# Designing a nanobody against an ArsR-type helix-turn-helix protein

The target was an HTH arsR-type domain-containing protein from Alphaproteobacteria, possibly just one domain of it.

Target sequence: MPSRIIVSRDLAELLKLLAHPDRLRMIEELRNGELDVSGIAEALMLPATRVSQHLAQMRAHRLVEERRDGRNHYYRLSHPHLAEWVVDALQFVDIRNRLDEAEHIDTARALWSAGAKTPSH

The site was a mostly helical surface mixing charged and hydrophobic side chains. The binder was a nanobody of 118 residues.

Starting sequence: QVQLQESGGGLVQAGGSLRLSCAASGTIIRFNPVGWYRQAPGKEREFVATIAILGTTKYADSVKGRFTISRDNAKNTVYLQMNSLKPEDTAVYYCAVLDRKNRGVAYWGQGTQVTVSS

A model of the two together, with the target as the first chain:
Amino acid sequence: MPSRIIVSRDLAELLKLLAHPDRLRMIEELRNGELDVSGIAEALMLPATRVSQHLAQMRAHRLVEERRDGRNHYYRLSHPHLAEWVVDALQFVDIRNRLDEAEHIDTARALWSAGAKTPSH
Amino acid sequence: QVQLQESGGGLVQAGGSLRLSCAASGTIIRFNPVGWYRQAPGKEREFVATIAILGTTKYADSVKGRFTISRDNAKNTVYLQMNSLKPEDTAVYYCAVLDRKNRGVAYWGQGTQVTVSS
Repeated sequence: MPSRIIVSRDLAELLKLLAHPDRLRMIEELRNGELDVSGIAEALMLPATRVSQHLAQMRAHRLVEERRDGRNHYYRLSHPHLAEWVVDALQFVDIRNRLDEAEHIDTARALWSAGAKTPSH
Repeated sequence: QVQLQESGGGLVQAGGSLRLSCAASGTIIRFNPVGWYRQAPGKEREFVATIAILGTTKYADSVKGRFTISRDNAKNTVYLQMNSLKPEDTAVYYCAVLDRKNRGVAYWGQGTQVTVSS
């Protein structure tokens, strides 16, 4: 049985689960312990229903664990080092050039829009 | 050796605005959480705002809705936009690079004075 093929498929499934910006931000927020849905939703500025949907999928694949305390449901990373690994992956991303271009364009558009206030929230 | 340089402080009237900048050499701001802290005379240094590596922001209750933290990775700079300033915001403001694994501060800046007159 070729164990390399099984290991590479398992890693690919993990990467598919991580392939969402909101999930990556949730993983970073959980780096220091557990949060409930409302804590995550407030931090990410997302609807609680969107956060619950992400958590359900991540829990089904054992990326997070749920702890019930009365009516409260808290979530933590199944593997605390996952957050560090995700951040370390930034070293393989050339975001410098893309962020420079996007920010210049967005700044010019904002100024050209006749002094509109920065968007609230 | 890591150096953090704050700028943008000064004297402003209540209700006014200031934008603080924190520039660093190298890429340290890109790969670490960054925070702003402040210390008024005779008081302990207190948390103001943080920005996580993937962009999540957090604020002290006393500044929510008035202050905005942001990061420009290309310029290795973190900003604190301070609006609707109050005399109570008068303090020395410090930029801090936070430890990725722990919540402690790894490096402090020199500080920049913000004075809000009534």

Numbering runs sequentially along each chain, not by an antibody scheme. Initially, the nanobody's CDR2 lay against target Arg25, Glu28 and Glu29, its CDR1 touched Leu90 and Gln91, and its CDR3 paired with Glu84 and Asp88.

Every structure and change in binding here was predicted, and none was measured. Each round modified the best design so far, called the reference. Throughout, replaced residues belong to the nanobody and their contact partners to the target.

## Round 1: Positions 52 and 56

The first variant carried phenylalanine in place of Ala52, which rested against Glu28, and serine in place of Thr56, which hydrogen-bonded to Arg25 and touched Glu29 and Ala43.

It underperformed the starting design badly in silico, and no reliable complex emerged. A bulky ring may not have fitted beside Glu28, though losing threonine's methyl group could also have mattered.

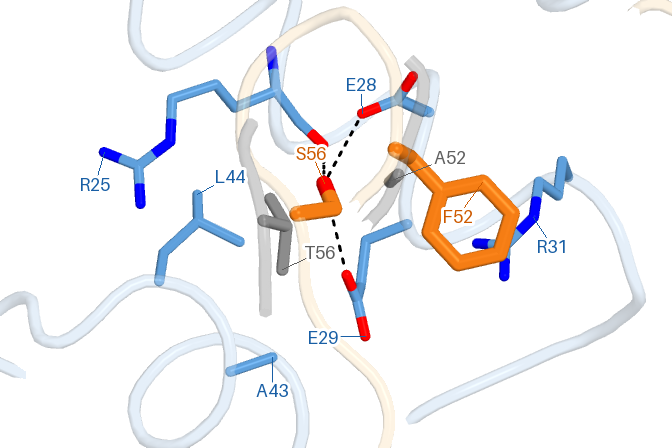
Phe52 and Ser56 near target Arg25, Glu28 and Glu29, with old side chains gray, new ones orange and target residues blue. In every panel, a dashed line is a polar contact in that particular model; the text follows the consensus of the predictions, so the two can differ.

## Round 2: Positions 54, 56, 57 and 101

Next came asparagine in place of Leu54, leucine in place of Thr56, tyrosine in place of Thr57 and arginine in place of Lys101. Leu54 had nestled among Leu24, Arg25, Glu28 and Leu90. Thr56 had bonded to Arg25, Thr57 had grazed Ala43, and Lys101 had formed a salt bridge with Glu84.

This combination fell far behind in silico, with no dependable placement. Putting a polar amide among the target's leucines was one plausible cause.

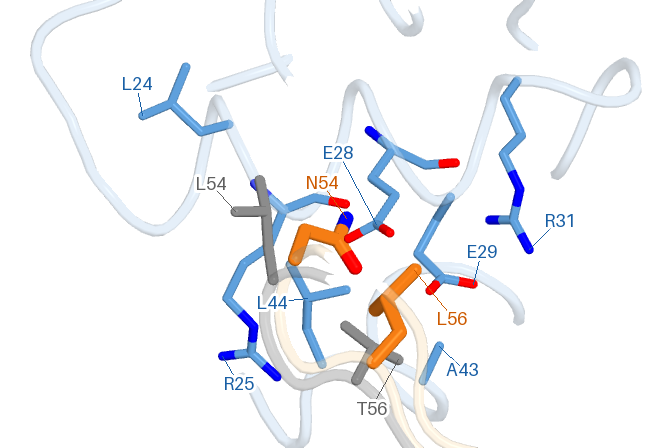
Asn54 and Leu56 with target Leu24, Arg25, Glu28 and Glu29.

## Round 3: Positions 58 and 103

This round tried arginine in place of Lys58, the salt-bridge partner of Glu29, and serine in place of Arg103, which had no steady contact.

The pair outperformed the starting design in silico and became the reference. Arg58 kept the bridge, Ser103 brushed Asn32, and the nanobody shifted. Such similar contacts left the gain unexplained.

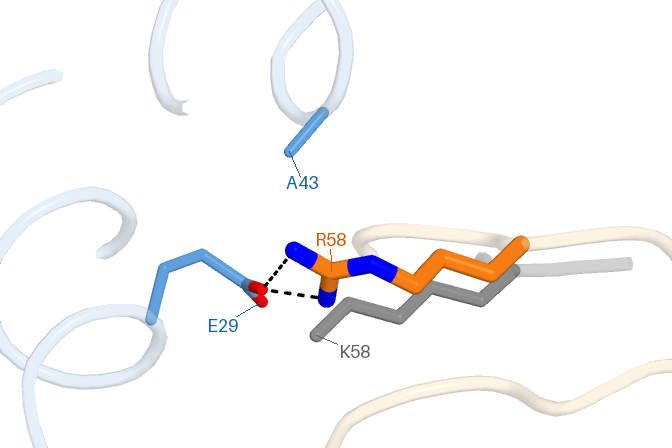
Arginine in place of Lys58, with target Glu29 and Ala43.

## Round 4: Positions 58 and 100

The replacements were glutamine in place of Arg58, which bridged to Glu29, and glycine in place of Arg100, which lay against Val87 and bridged to Asp88.

In silico, the variant underperformed by a wide margin and could not be positioned with confidence. Removing both salt bridges and the packing on Val87, with little in return, probably cost too much.

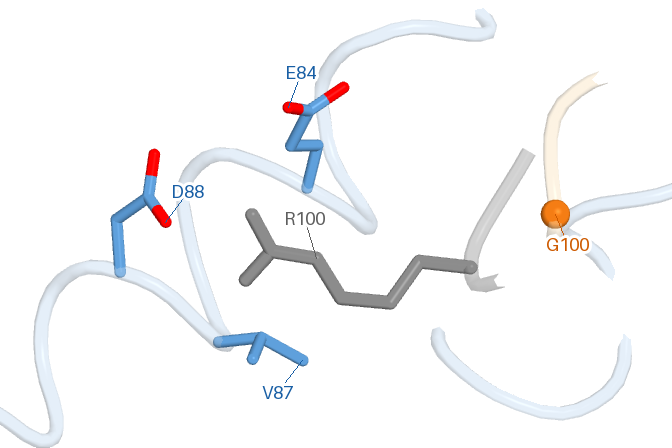
Glycine in place of Arg100, near target Glu84, Val87 and Asp88.

## Round 5: Positions 33, 53, 54 and 100

Here we had glutamate in place of Pro33, phenylalanine in place of Ile53, glutamine in place of Leu54 and tyrosine in place of Arg100. Pro33 had skimmed Arg31, and Ile53 had touched Val87 while its backbone bonded to Glu28. Leu54 had contacted Leu24 and Leu90, and Arg100 had paired with Asp88.

The result was severe underperformance in silico, without a credible binding mode. Position 54 had again turned polar, but no single replacement could be blamed.

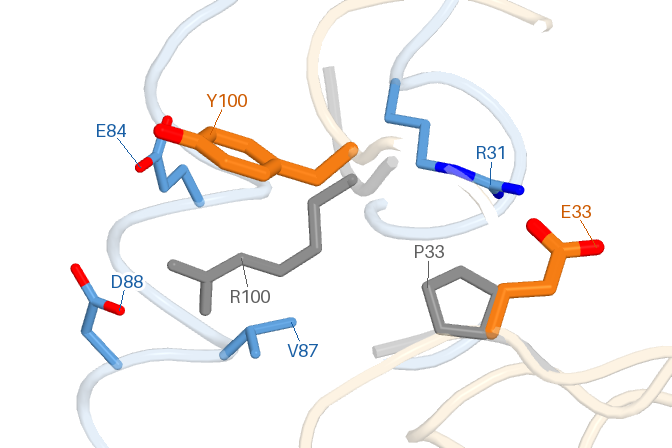
Tyr100 and Glu33 with target Arg31, Glu84, Val87 and Asp88.

## Round 6: Positions 30, 54, 56 and 100

This variant had tyrosine in place of Arg30, lysine in place of Leu54, leucine in place of Thr56 and proline in place of Arg100. The two arginines had bridged to Asp94 and Asp88, Leu54 had packed beside Leu24, and Thr56 had bonded to Arg25.

It trailed the reference heavily in silico, and its placement was uncertain. Besides the missing salt bridges, a positive charge close to target Arg25 may have hurt.

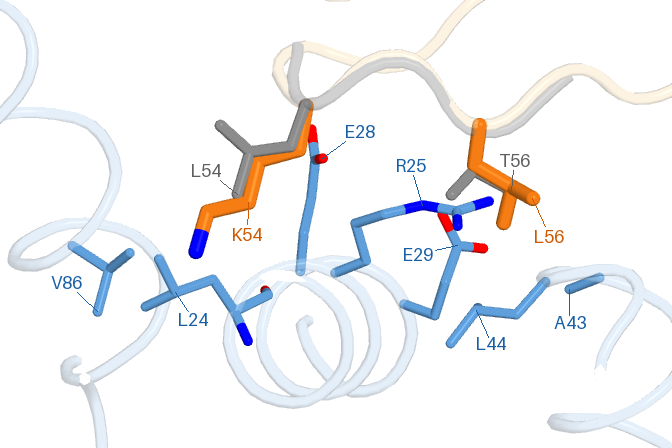
Lys54 and Leu56 with target Leu24, Arg25, Glu28 and Ala43.

## Round 7: Positions 33, 53, 54 and 100

The next set comprised tyrosine in place of Pro33, valine in place of Ile53, glutamate in place of Leu54 and threonine in place of Arg100. Among the old residues' partners were, respectively, Arg31, Val87, Glu28 and Asp88.

The design greatly underperformed in silico, yielding no trustworthy complex. A carboxylate in a partly hydrophobic spot next to target Glu28 was a likely liability, though it was not tested alone.

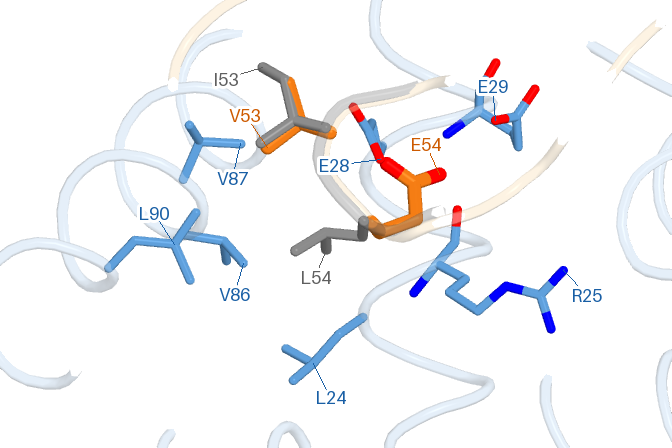
Glu54 and Val53 with target Leu24, Glu28, Val87 and Leu90.

## Round 8: Positions 53, 57, 58 and 103

This round combined valine in place of Ile53, leucine in place of Thr57, histidine in place of Arg58 and arginine in place of Ser103. Ile53 had contacted Glu28 and Val87, and Arg58 had bridged to Glu29. Thr57 and Ser103 had only grazed Ala43 and Asn32.

Together they outperformed the reference in silico, and all were carried forward. Val53 and Leu57 kept their predecessors' contacts. His58 hydrogen-bonded to Glu29 and leaned on Ala43, while Arg103 lay against Asn32 and bonded to its backbone. The nanobody moved, bringing its Ala52 against Glu28. CDR2 may have seated more closely, but the credit belonged to the group.

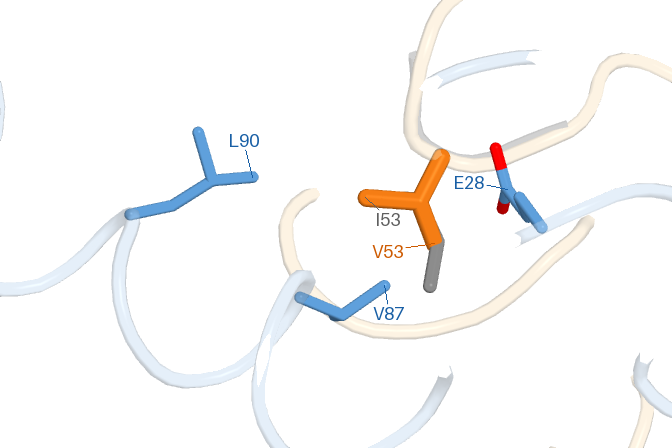
Valine in place of Ile53, with target Glu28, Val87 and Leu90.

## Round 9: Position 100

The sole replacement was tyrosine in place of Arg100, which still touched Val87 and paired with Asp88.

The variant outperformed in silico and took over as the reference. In an adjusted pose, Tyr100 packed against Glu28, Arg31, Ala83, Glu84 and Val87, hydrogen-bonded to Glu28, and made a backbone hydrogen bond with Arg31. A broad ring with a polar tip apparently outweighed the lost salt bridge. The same tyrosine had appeared in round 5, where its companions or the earlier background presumably masked its value.

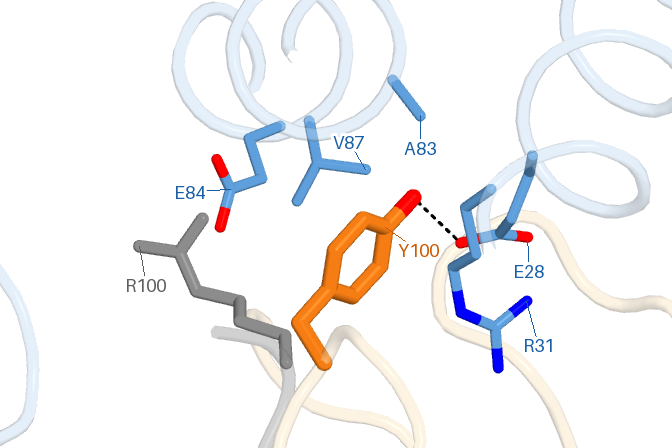
Tyrosine in place of Arg100, among target Glu28, Arg31, Ala83, Glu84 and Val87.

## Round 10: Positions 28 and 100

Next were phenylalanine in place of the nanobody's Ile28, which had no stable partner, and isoleucine in place of Tyr100, with its broad contacts from Glu28 to Val87.

This pair underperformed in silico. Phe28 found no partner either. Ile100 still touched Arg31, Glu84 and Val87 but lost both hydrogen bonds, which probably mattered more than a new bond from the nanobody's Thr56 to Glu29.

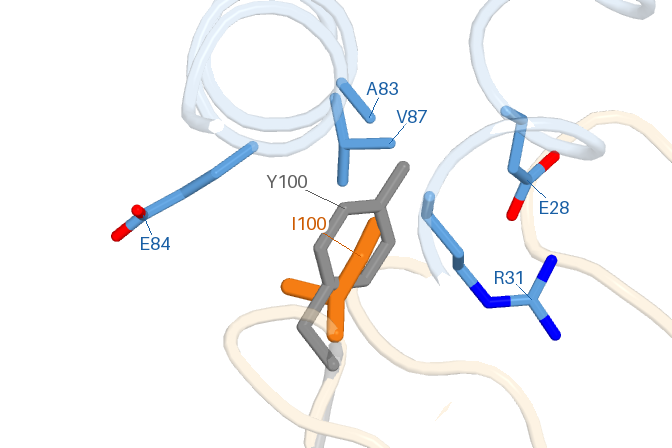
Isoleucine in place of Tyr100, with target Glu28, Arg31, Glu84 and Val87.

## Round 11: Positions 31 and 100

This variant put tryptophan in place of Phe31, which lay on Leu90 and Gln91, and valine in place of Tyr100, the hydrogen-bond partner of Glu28 and Arg31.

The reference outperformed it by far in silico. Trp31 retained only Leu90, and Val100 only target Arg31, although the nanobody's His58 gained packing on Glu29. Valine seemed too small for the tyrosine's space, but tryptophan may have shared the blame.

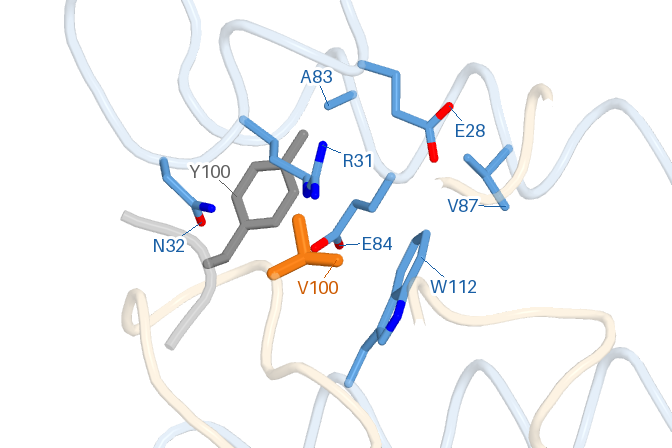
Valine in place of Tyr100, with target Glu28, Arg31, Glu84 and Val87.

## Round 12: Position 107

The replacement was tryptophan in place of Tyr107, a CDR3 residue with no lasting target contact.

In silico, the variant roughly matched the reference, which was retained. The pose moved, but Trp107 also stayed clear of the target, so its larger ring presumably had nothing to engage.

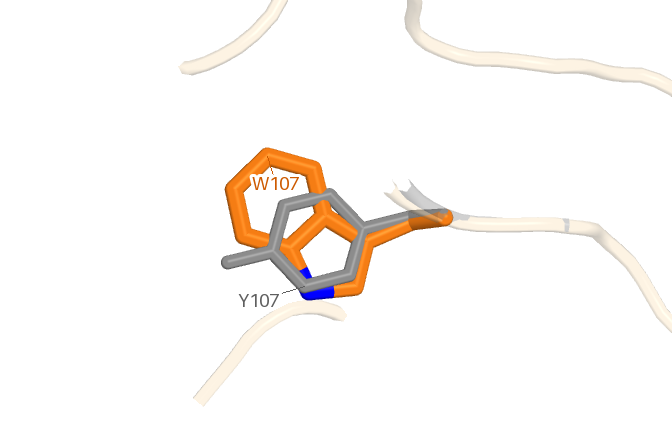
Tryptophan in place of Tyr107, with no target residue close enough to draw.

## Round 13: Positions 28 and 58

Here came aspartate in place of the nanobody's Ile28, still without a partner, and asparagine in place of His58, which hydrogen-bonded to Glu29.

Underperformance followed in silico. Asp28 made no steady contact, Asn58 scarcely reached Glu29, and the nanobody's Tyr100 lost its backbone bond to Arg31 as the pose changed. Asparagine may have been too short, although an effect of the added negative charge could not be excluded.

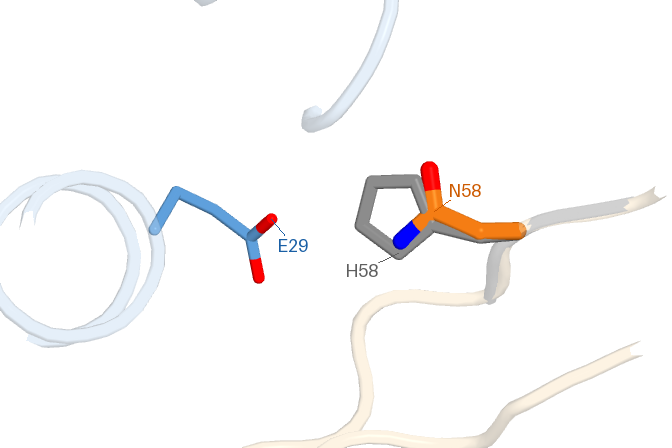
Asparagine in place of His58, beside target Glu29.

## Round 14: Position 54

This round tested isoleucine in place of Leu54, which packed among Leu24, Arg25, Glu28 and Leu90 and bonded to Glu28 through its backbone.

The isomer underperformed sharply in silico. Ile54 kept Leu24 and Glu28 but exchanged Arg25 and Leu90 for Val87. Elsewhere on the shifted nanobody, Phe31 lost Gln91 while His58 gained Ala43. Hydrophobicity alone was evidently insufficient, and branching nearer the backbone probably spoiled the fit.

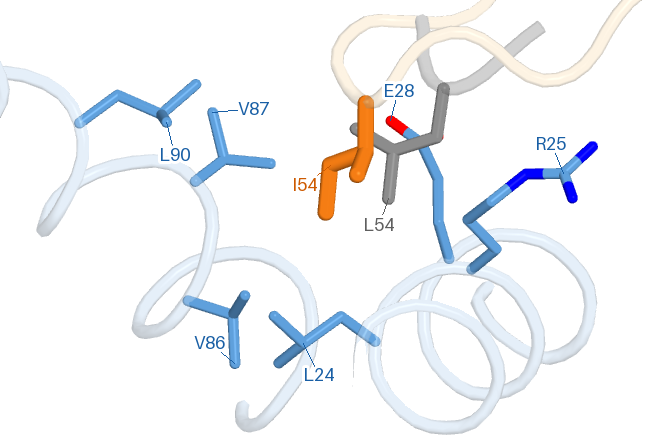
Isoleucine in place of Leu54, with target Leu24, Arg25, Val87 and Leu90.

## Round 15: Positions 52 and 101

The replacements were glycine in place of Ala52, which touched Glu28, and aspartate in place of Lys101, which packed against Glu84 and bridged to it.

The design fell far short in silico, with no convincing docked arrangement. Aspartate likely turned attraction to Glu84 into repulsion, while glycine removed a packing methyl and may have loosened CDR2.

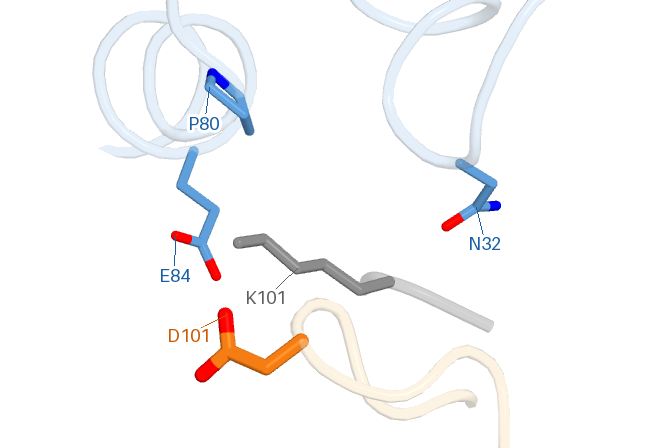
Aspartate in place of Lys101, near target Asn32, Pro80 and Glu84.

## Round 16: Position 53

This variant restored isoleucine in place of Val53, which touched Val87 and made a backbone bond to Glu28.

The reversal underperformed substantially in silico. Ile53 kept both contacts, but the nanobody shifted: Ala52 lost its packing on Glu28, and Tyr100 lost its hydrogen bond to that residue. Isoleucine had been tolerated earlier, so its extra carbon probably interfered specifically with the later arrangement around Glu28.

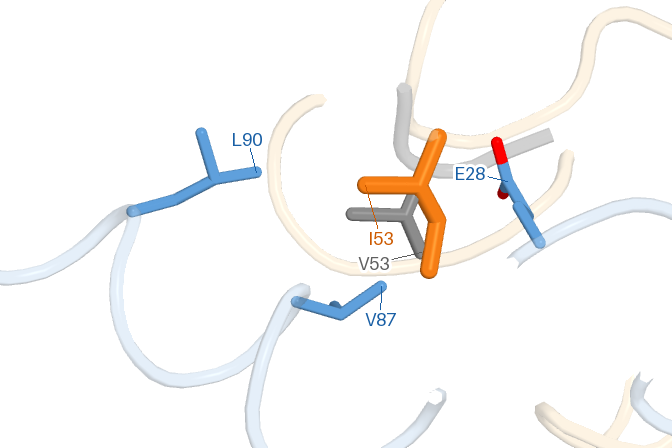
Isoleucine in place of Val53, with target Glu28, Val87 and Leu90.

## What the predictions favor

The best design came from round 9. It far outperformed the start in silico, with moderate confidence in its modelled interface, and differed by Val53, Leu57, His58 and Tyr100.

Final sequence: QVQLQESGGGLVQAGGSLRLSCAASGTIIRFNPVGWYRQAPGKEREFVATIAVLGTLHYADSVKGRFTISRDNAKNTVYLQMNSLKPEDTAVYYCAVLDYKNRGVAYWGQGTQVTVSS

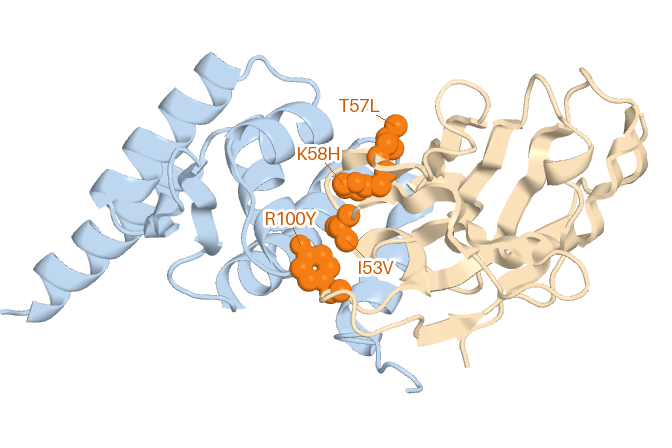
The final complex, with the target pale blue, the nanobody pale orange and side chains that differ from the start as orange spheres.

The predictions favored a close fit around target Glu28, which received backbone hydrogen bonds from nanobody positions 53 and 54. Single replacements supported valine at 53 against Val87, leucine at 54 against Leu24 and Leu90, and tyrosine at 100, packing broadly and bonding to Glu28.

Other preferences rested on grouped replacements and were less certain. They included a small alanine at 52, threonine at 56 for target Arg25, histidine at 58 for Glu29, and phenylalanine at 31 for Leu90 and Gln91. Lysine at 101 complemented Glu84, and arginine at 30 paired with Asp94, despite lying near target Arg98.

The models argued against polar, charged or beta-branched side chains at 54, extra bulk at 52 or 53, small or aliphatic residues at 100, and negative charge facing Glu84.